Antibody variants against a staphylococcal SA1788 family protein

A tyrosine set among the arginines and lysines of a helix marks this site on the target, an SA1788 family PVL leukocidin-associated protein from Staphylococcus. The binder is an antibody Fv with a heavy chain (HC) and a light chain (LC). Every structure and outcome here is computed rather than measured.

Target sequence: MTSKNKKRKYEKISQFESECLEKNGITKRLFYERVTRGWSREDAMTKPTKKRTSKSEEEKKLMTVNGIDDKTFRQRVYRKMDRKEAATRPKRRYNYKKD

Starting design: VH: QVQLVQSGAEVKKPGASVKVSCKASGYTFTKYEINWVRQATGQGLEWMGWMNLNNIKTGYAQKFQGRVTMTRNTSISTAYMELSSLRSEDTAVYYCARSPGYESLGDDIAMRVWGQGTTVTVSS VL: QSVLTQPPSVSAAPGQKVTISCSGSSSNIAGYDVYWYQQLPGTAPKLLIYSDDNRPSGIPDRFSGSKSGTSATLGITGLQTGDEADYYCGTIDDSNDMEQVFGGGTKLTVL

Predicted structure:
Amino acid sequence: MTSKNKKRKYEKISQFESECLEKNGITKRLFYERVTRGWSREDAMTKPTKKRTSKSEEEKKLMTVNGIDDKTFRQRVYRKMDRKEAATRPKRRYNYKKD
Amino acid sequence: QVQLVQSGAEVKKPGASVKVSCKASGYTFTKYEINWVRQATGQGLEWMGWMNLNNIKTGYAQKFQGRVTMTRNTSISTAYMELSSLRSEDTAVYYCARSPGYESLGDDIAMRVWGQGTTVTVSS
Amino acid sequence: QSVLTQPPSVSAAPGQKVTISCSGSSSNIAGYDVYWYQQLPGTAPKLLIYSDDNRPSGIPDRFSGSKSGTSATLGITGLQTGDEADYYCGTIDDSNDMEQVFGGGTKLTVL
């Protein structure tokens, strides 16, 4: 069974699938990437996109006042820190000698 | 001395579950996060997820979402990873690895201390 | 199938220098700290570089890290036979869900 890069050409997005993608806010590009990665077509068109949430103006202001750069904020969001805390908590380096 | 000691090797059949333990010593357990990373023979490292040992928040890699559960018991300073619905592809060495907890130790997420690994073999 | 691309192998003679690349994207390397791990044969991985270019205590300064755009590089100078190991880059990837990812690994052979 040959399954190189031809999958998308042979399995076009149906009208039903197109409507589902629009309903769920999933771009056709993301759908094809998911299918290429081996996801079922149902999962590819229905599983939520867990995209980065844009920073609010309040969060941007808090970050500026507290010296929190974008990378630090995004890594704190990865750790599921409360977003207000993520924008305000002072940066500290881990001190291995005190551990 | 700072140390993570993992439970012994496991042999499982497809469809079973495995629960690997990771006992910490030499430091304040709840100040840290524990990551779980696995490695199939001759393959690379694969991150499975993390747990904050203070507030019990977790994050799981999408690949394992729905099959993996991470827990801990603070009274014995032990973290656990349970993987269900095992398949032959889950045969690997499973590592726990400690990174700083953000509440006490700061922002970096480096995995600085690793357990010795637990071999899990899934065969019919 | 790693989102971070490393060469499968590199080699050089003792005393020489090598670099190991880690290619990613704006969804990972460009936006998050990069970490490097060394894995000697039969052992658990060991942290080598954290937060792009910092060495933990005990790592000699012949190991260095750098990052530019969507690529990160581990540099090793003064190669020793004890440096034969697998090397992995790691970072956060947020292209679908926020999770840590590793590169596929690079085997260093010291000839």

Binder residues carry HC or LC, and all others belong to the target. Numbering runs sequentially along each chain.

That tyrosine, Tyr78, starts out surrounded by HC Trp47, HC Trp50, HC Ile109, LC Ile92, LC Met98 and LC Gln100. Nearby, salt bridges join HC Glu33 to Arg79, HC Asp107 to Arg76 and LC Asp33 to Lys71. Each trial is made from the best design so far and compared with it.

Trial 1. HC Arg112, in CDR-H3, rests against Tyr94. Which direction does predicted binding move with HC Arg112 to Asp? Prediction: Upward, by a large margin, and the swap is kept. The aspartate and HC Pro100 both contact Tyr96, and HC Asp107 gains hydrogen bonds to the Arg92 backbone, though a few contacts with the helix go. Trading a positive charge for a negative one probably suits so basic a target.

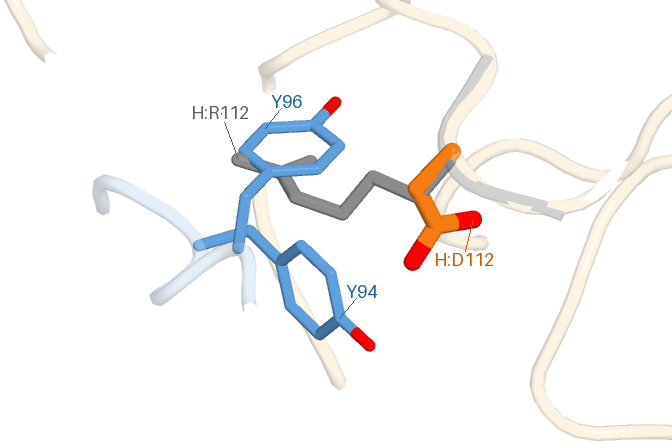
HC Arg112 to Asp, with the old side chain in gray laid onto the new pose, the new one in orange, and target Tyr94 and Tyr96 in blue. Only one of the repeated predictions is pictured each time, with dashes for its possible hydrogen bonds; the description keeps to bonds found in a majority of the models.

Trial 2. HC Thr58, in CDR-H2, hydrogen-bonds to Lys80 through its backbone. What does HC Thr58 to Tyr do to the modelled strength of the complex? Prediction: Strengthens it, and the swap is carried forward. The Lys80 bond remains, and new hydrogen bonds appear elsewhere, including one from HC Asp112 to Tyr94. The ring finds no target partner, so local contacts do not explain the gain.

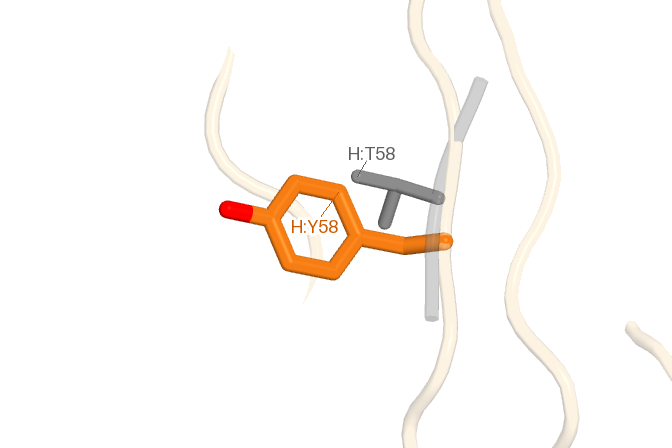
HC Thr58 to Tyr, with no target residue near enough to be drawn.

Trial 3. LC Ser57, in CDR-L2, pairs its backbone with those of Tyr96 and Lys98 and lies against Lys97. Would LC Ser57 to Asp strengthen the binder's predicted grip on the target? Prediction: No, it weakens the grip, so serine stays. The Lys98 bond disappears, as does the bond from HC Asp112 to Tyr94. Backbone pairing seems to matter more here than an added negative charge.

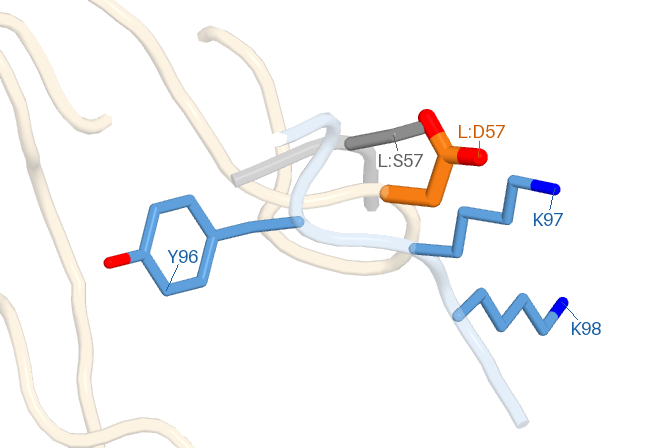
LC Ser57 to Asp, beside target Tyr96, Lys97 and Lys98.

Trial 4. HC Asp107, in CDR-H3, forms a salt bridge with Arg76 and hydrogen bonds with Arg79 and Arg92. LC Ile92, in CDR-L3, touches Tyr78. Would HC Asp107 to Asn with LC Ile92 to Val leave the modelled Fv binding any differently from the best design so far? Prediction: Yes, far more weakly, and neither swap is kept. The pose shifts and both new residues only graze the target. Lost charge and reduced nonpolar bulk could each contribute, but this trial cannot separate them.

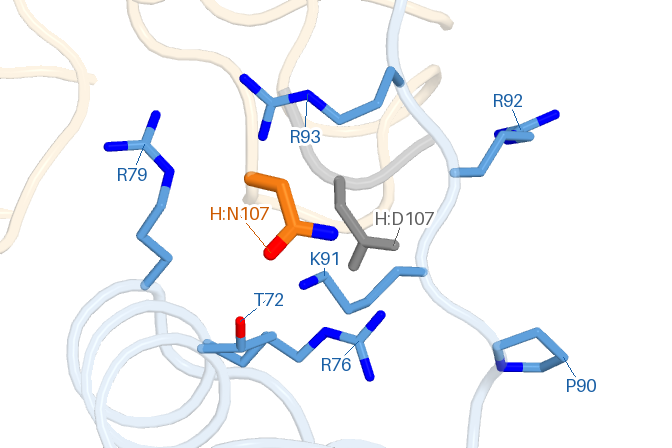
HC Asp107 to Asn, among target residues including Arg76, Arg79 and Arg92.

Trial 5. The backbone of HC Ser104, in CDR-H3, hydrogen-bonds to Arg92. Which direction does predicted binding move with HC Ser104 to Thr? Prediction: Nowhere; it stays about flat, and serine remains. Threonine makes the same bond, which presumably tolerates an extra methyl group because it comes from the main chain.

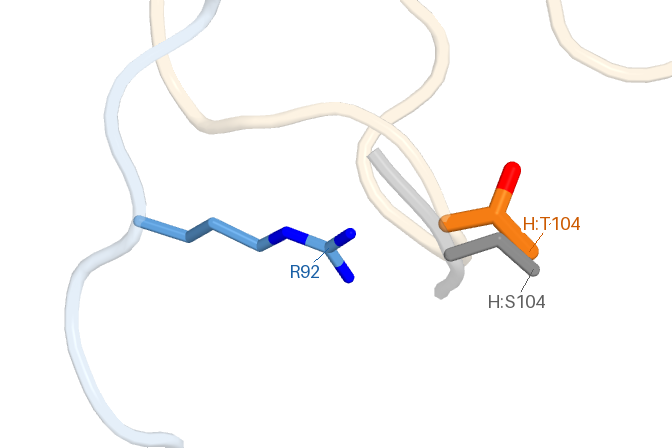
HC Ser104 to Thr, next to target Arg92.

Trial 6. HC Pro100, in CDR-H3, sits against Tyr94 and Tyr96 while its backbone bonds to Arg79. What does HC Pro100 to Met do to the computed strength of the complex? Prediction: Weakens it greatly, so proline stays. Methionine keeps those contacts, but the pose shifts and HC Ser104 and HC Leu105 lose their bonds to Arg92. Proline's rigid ring probably holds the loop in a shape that its neighbours depend on.

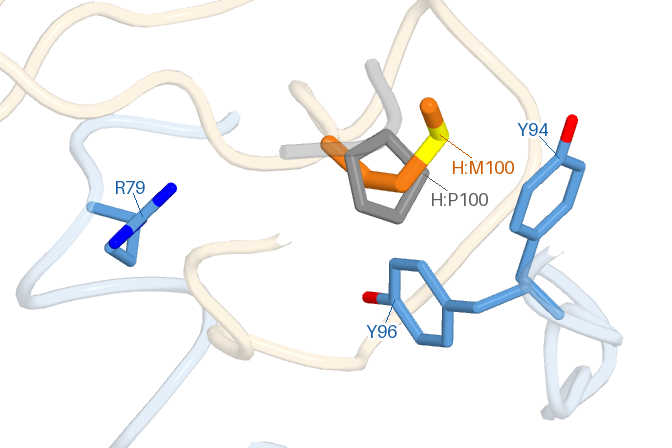
HC Pro100 to Met, with target Arg79, Tyr94 and Tyr96.

Trial 7. HC Tyr58 meets the target through its backbone bond to Lys80. Would HC Tyr58 to Trp strengthen the binder's modelled grip? Prediction: No, binding stays roughly where it was, and tyrosine is retained. Tryptophan preserves the bond, and elsewhere LC Ser51 gains one to Arg93. Either aromatic ring appears to serve, with no benefit from the larger.

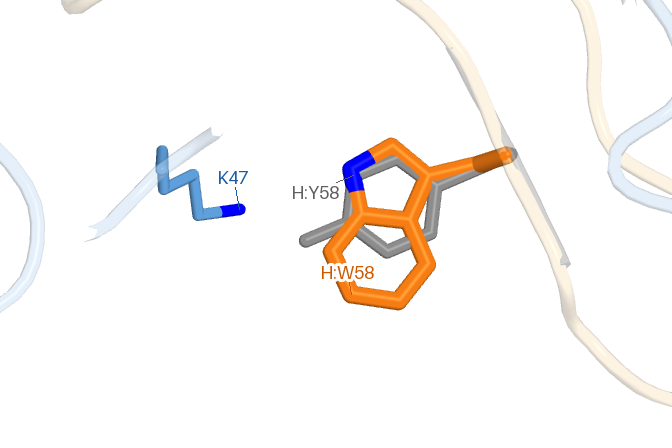
HC Tyr58 to Trp near target Lys47, with the old binder laid onto the new pose.

Trial 8. HC Pro100 links CDR-H3 to Arg79, Tyr94 and Tyr96. Would HC Pro100 to Tyr be expected to leave the Fv binding any differently from the best design so far? Prediction: Yes, much more weakly, and the swap is dropped. The new ring touches both target tyrosines, but the Arg79 bond breaks and the pose shifts. As with methionine, the likely cost is the loss of proline's constraint on the loop.

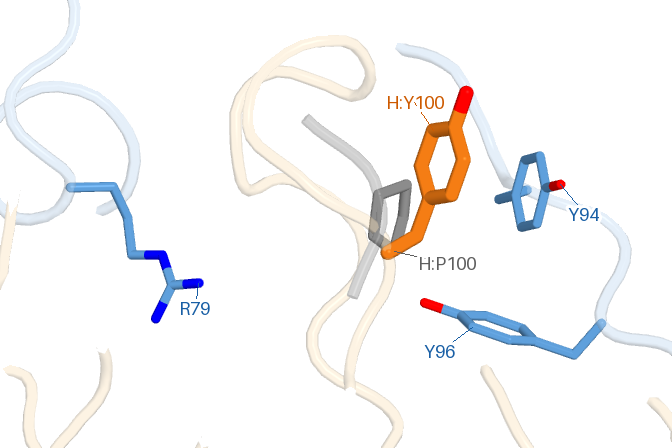
HC Pro100 to Tyr, with target Arg79, Tyr94 and Tyr96.

Trial 9. HC Ser104 bonds to Arg92, and HC Asp107 engages Arg76, Arg79 and Arg92. Which direction does computed binding move with HC Ser104 to Gly plus HC Asp107 to Glu? Prediction: Sharply downward, so neither is kept. Glycine makes no lasting contact. Glutamate bridges to Arg76 and Arg89 but gives up the Arg79 bond and the side-chain bond to the Arg92 backbone. A looser loop, an overlong acid or both may be responsible.

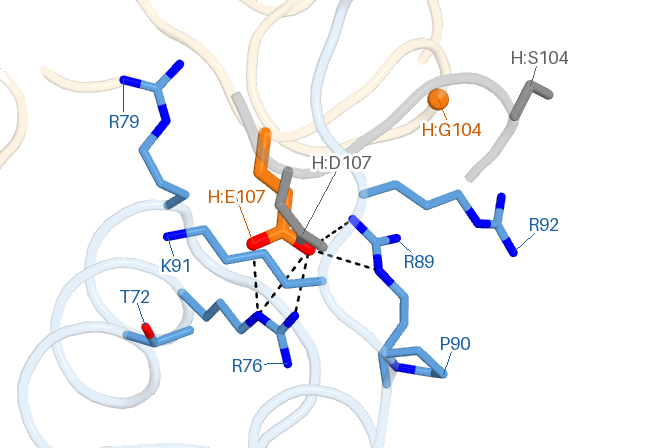
HC Ser104 to Gly and HC Asp107 to Glu, with target residues including Arg76, Arg79, Arg89 and Arg92.

Trial 10. HC Tyr32, in CDR-H1, leans on Tyr94 and hydrogen-bonds to it. What does HC Tyr32 to Gly do to the predicted strength of the complex? Prediction: Weakens it, so tyrosine stays. Both contacts vanish, and HC Leu105 loses its bond to Arg92. The ring probably helps steady this target loop against CDR-H3.

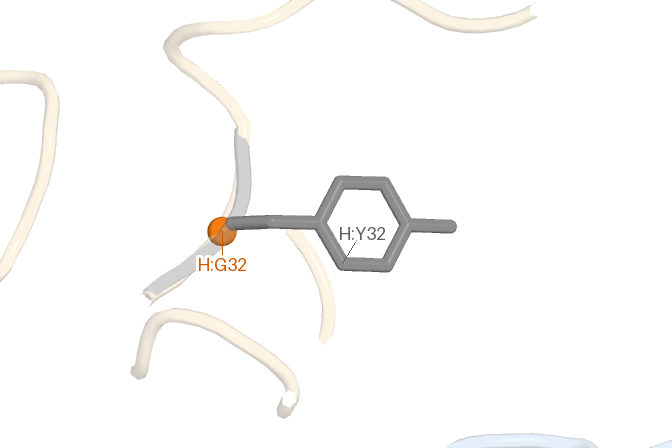
HC Tyr32 to Gly, with the old binder laid onto the new pose and no target residue close enough to show.

Trial 11. LC Asn54, in CDR-L2, just brushes Arg93, while LC Asn96, in CDR-L3, rests on Trp39. Would LC Asn54 to Glu with LC Asn96 to Gly strengthen the predicted grip? Prediction: Yes, the pair strengthens binding, and both swaps are carried forward. Glutamate forms a salt bridge with Arg93, while glycine all but lets go of Trp39. The new charge pair is a plausible cause, though neither swap is tested alone.

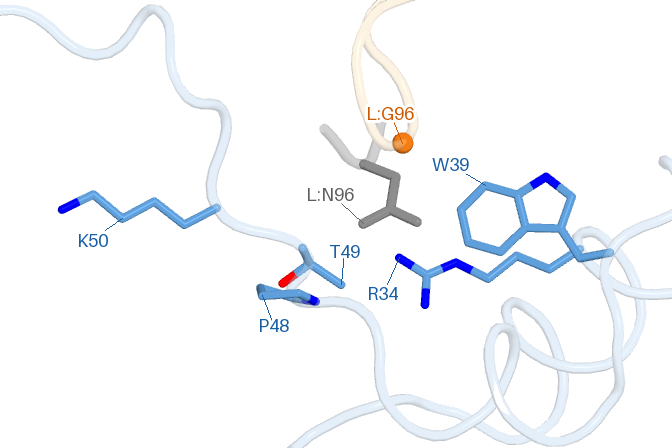
LC Asn96 to Gly, with target residues including Arg34, Trp39 and Lys50.

Trial 12. In CDR-L1, LC Ser27 grazes Lys51, and LC Asp33 makes a salt bridge with Lys71 and hydrogen bonds with Gln75. Would LC Ser27 to Lys with LC Asp33 to Thr leave the modelled Fv binding any differently? Prediction: Yes, more weakly, and both are dropped. Threonine keeps the Gln75 bonds but loses the salt bridge, and lysine finds no stable partner. Both swaps make the binder more positive, which probably works against it on this basic surface.

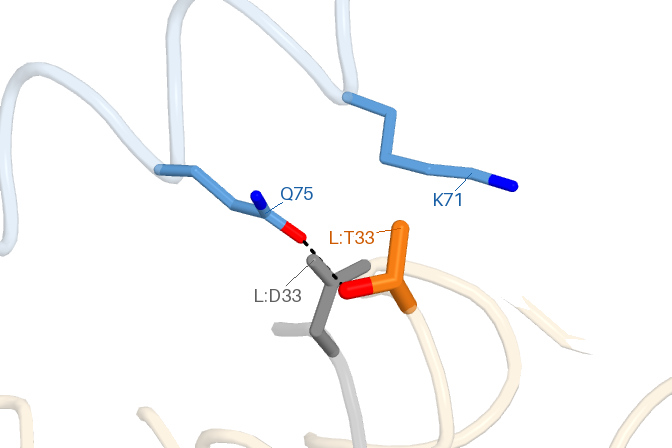
LC Asp33 to Thr, beside target Lys71 and Gln75.

Trial 13. HC Asp107 holds Arg76, Arg79 and Arg92, and LC Ser57 pairs with the backbones of Tyr96 and Lys98. Which direction does modelled binding move with HC Asp107 to Tyr plus LC Ser57 to Ala? Prediction: Far downward, so neither is adopted. Tyrosine retains only the Arg79 bond, while alanine touches Lys97 but loses the Lys98 bond. Losing the aspartate's network is a likely cost, but the LC swap may share the blame.

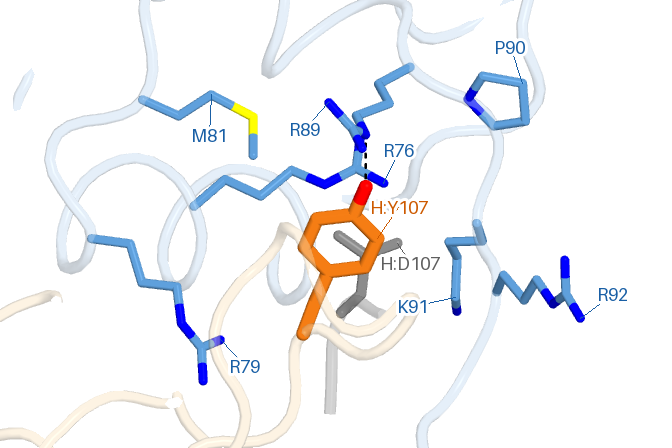
HC Asp107 to Tyr, among target residues including Arg76, Arg79 and Arg92.

Trial 14. LC Glu99, in CDR-L3, makes only glancing contact with Tyr78. What does LC Glu99 to Arg do to the expected strength of the complex? Prediction: Nothing notable, and glutamate stays. Arginine hardly reaches Tyr78 either. Even a charge reversal seems tolerable where the side chain is so little engaged.

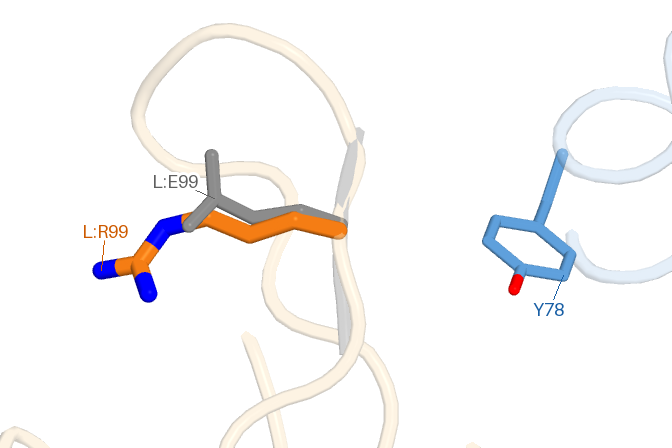
LC Glu99 to Arg, near target Tyr78.

Trial 15. HC Gly106, in CDR-H3, skims Arg79 and Arg92, while LC Met98, in CDR-L3, nestles against Arg52, Thr53, Val77 and Tyr78. Would HC Gly106 to Tyr with LC Met98 to Gln strengthen the computed grip? Prediction: No, the pair weakens it greatly and is dropped. Tyrosine adds contacts with Arg79 and Arg92 through Tyr94, but HC Glu103 and HC Leu105 lose theirs. Glutamine trades Arg52 and Thr53 for hydrogen bonds to the helix backbone. Crowding in CDR-H3 or poorer nonpolar packing in CDR-L3 could account for the fall.

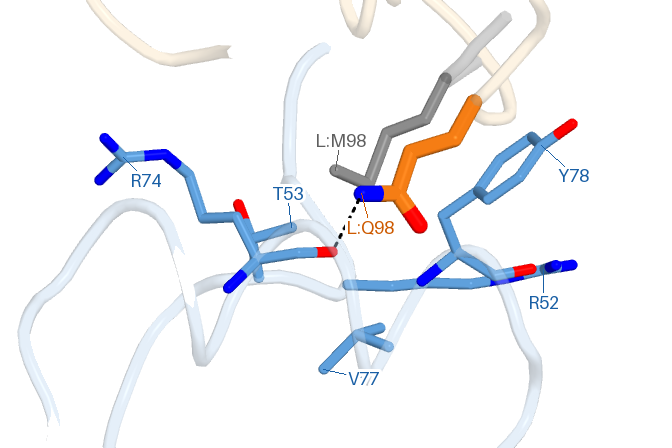
LC Met98 to Gln, with target Arg52, Thr53, Arg74, Val77 and Tyr78.

Trial 16. LC Ile92 forms part of the wall around Tyr78. Would LC Ile92 to Ser be expected to leave the Fv binding any differently from the best design so far? Prediction: Yes, far more weakly, so isoleucine stays. Serine hydrogen-bonds to Gln75, but both it and HC Trp47 lose touch with Tyr78. This single swap suggests that nonpolar bulk is needed here, which also fits the valine variant in trial 4.

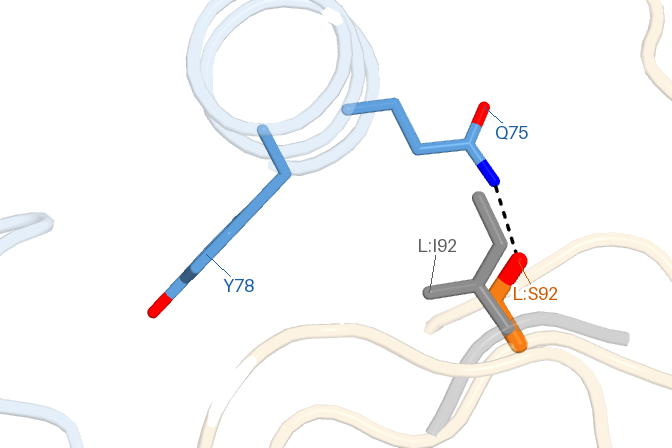
LC Ile92 to Ser, beside target Gln75 and Tyr78.

Trial 17. LC Met98 lies across Arg52, Thr53, Val77 and Tyr78. Which direction does predicted binding move with LC Met98 to Phe? Prediction: Nowhere; it stays essentially flat, and methionine remains. Phenylalanine covers the same residues, although HC Trp47 comes away from Tyr78. Either large nonpolar side chain apparently fills this space.

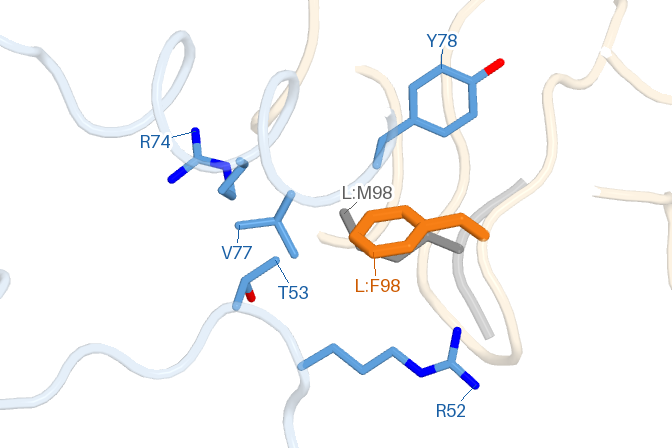
LC Met98 to Phe, with target Arg52, Thr53, Arg74, Val77 and Tyr78.

The best design overall is that of trial 11, which is predicted to bind far more strongly than the start. It carries HC Arg112 to Asp, HC Thr58 to Tyr, LC Asn54 to Glu and LC Asn96 to Gly.

Final design: VH: QVQLVQSGAEVKKPGASVKVSCKASGYTFTKYEINWVRQATGQGLEWMGWMNLNNIKYGYAQKFQGRVTMTRNTSISTAYMELSSLRSEDTAVYYCARSPGYESLGDDIAMDVWGQGTTVTVSS VL: QSVLTQPPSVSAAPGQKVTISCSGSSSNIAGYDVYWYQQLPGTAPKLLIYSDDERPSGIPDRFSGSKSGTSATLGITGLQTGDEADYYCGTIDDSGDMEQVFGGGTKLTVL

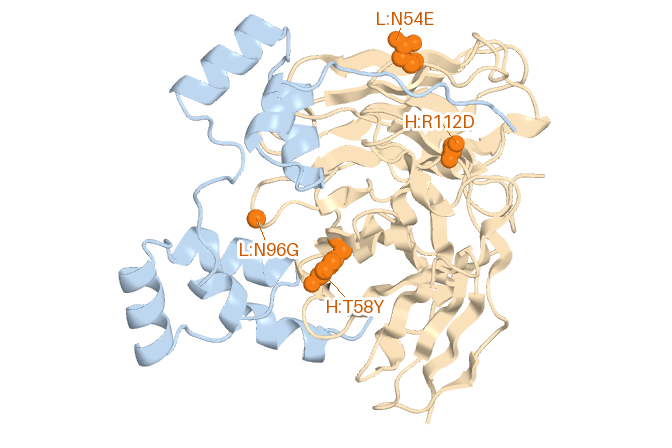
The whole final complex, with the target in pale blue, the binder in pale orange and the side chains that differ from the start as orange spheres.

Against this target, the predictions favor a largely nonpolar cradle for Tyr78, built from HC Trp47, HC Trp50, LC Ile92 and methionine or phenylalanine at LC position 98. Along the target loop from Arg92 to Lys98, they favor the ring of HC Tyr32, the rigidity of HC Pro100 and the backbone pairing of LC Ser57. Tyrosine or tryptophan is preferred at HC position 58, for reasons the contacts leave open.

They also favor well-placed acids. HC Glu33 faces Arg79, HC Asp107 faces Arg76, LC Asp33 and LC Asp52 face Lys71, and LC Glu54 faces Arg93, though the case for these rests on modelled contacts or paired swaps. The clearest preference is at HC position 112, where aspartate far outperforms arginine.

The predictions argue against replacing HC Pro100, shrinking LC Ile92 or HC Tyr32, and putting aspartate at LC position 57. Every pair of swaps that disturbs HC Asp107 also fares badly, as does bulk at HC position 106 combined with a polar residue at LC position 98. Negative charge appears to help where it preserves the shape of CDR-H3, the backbone pairing and the packing around the target's tyrosines.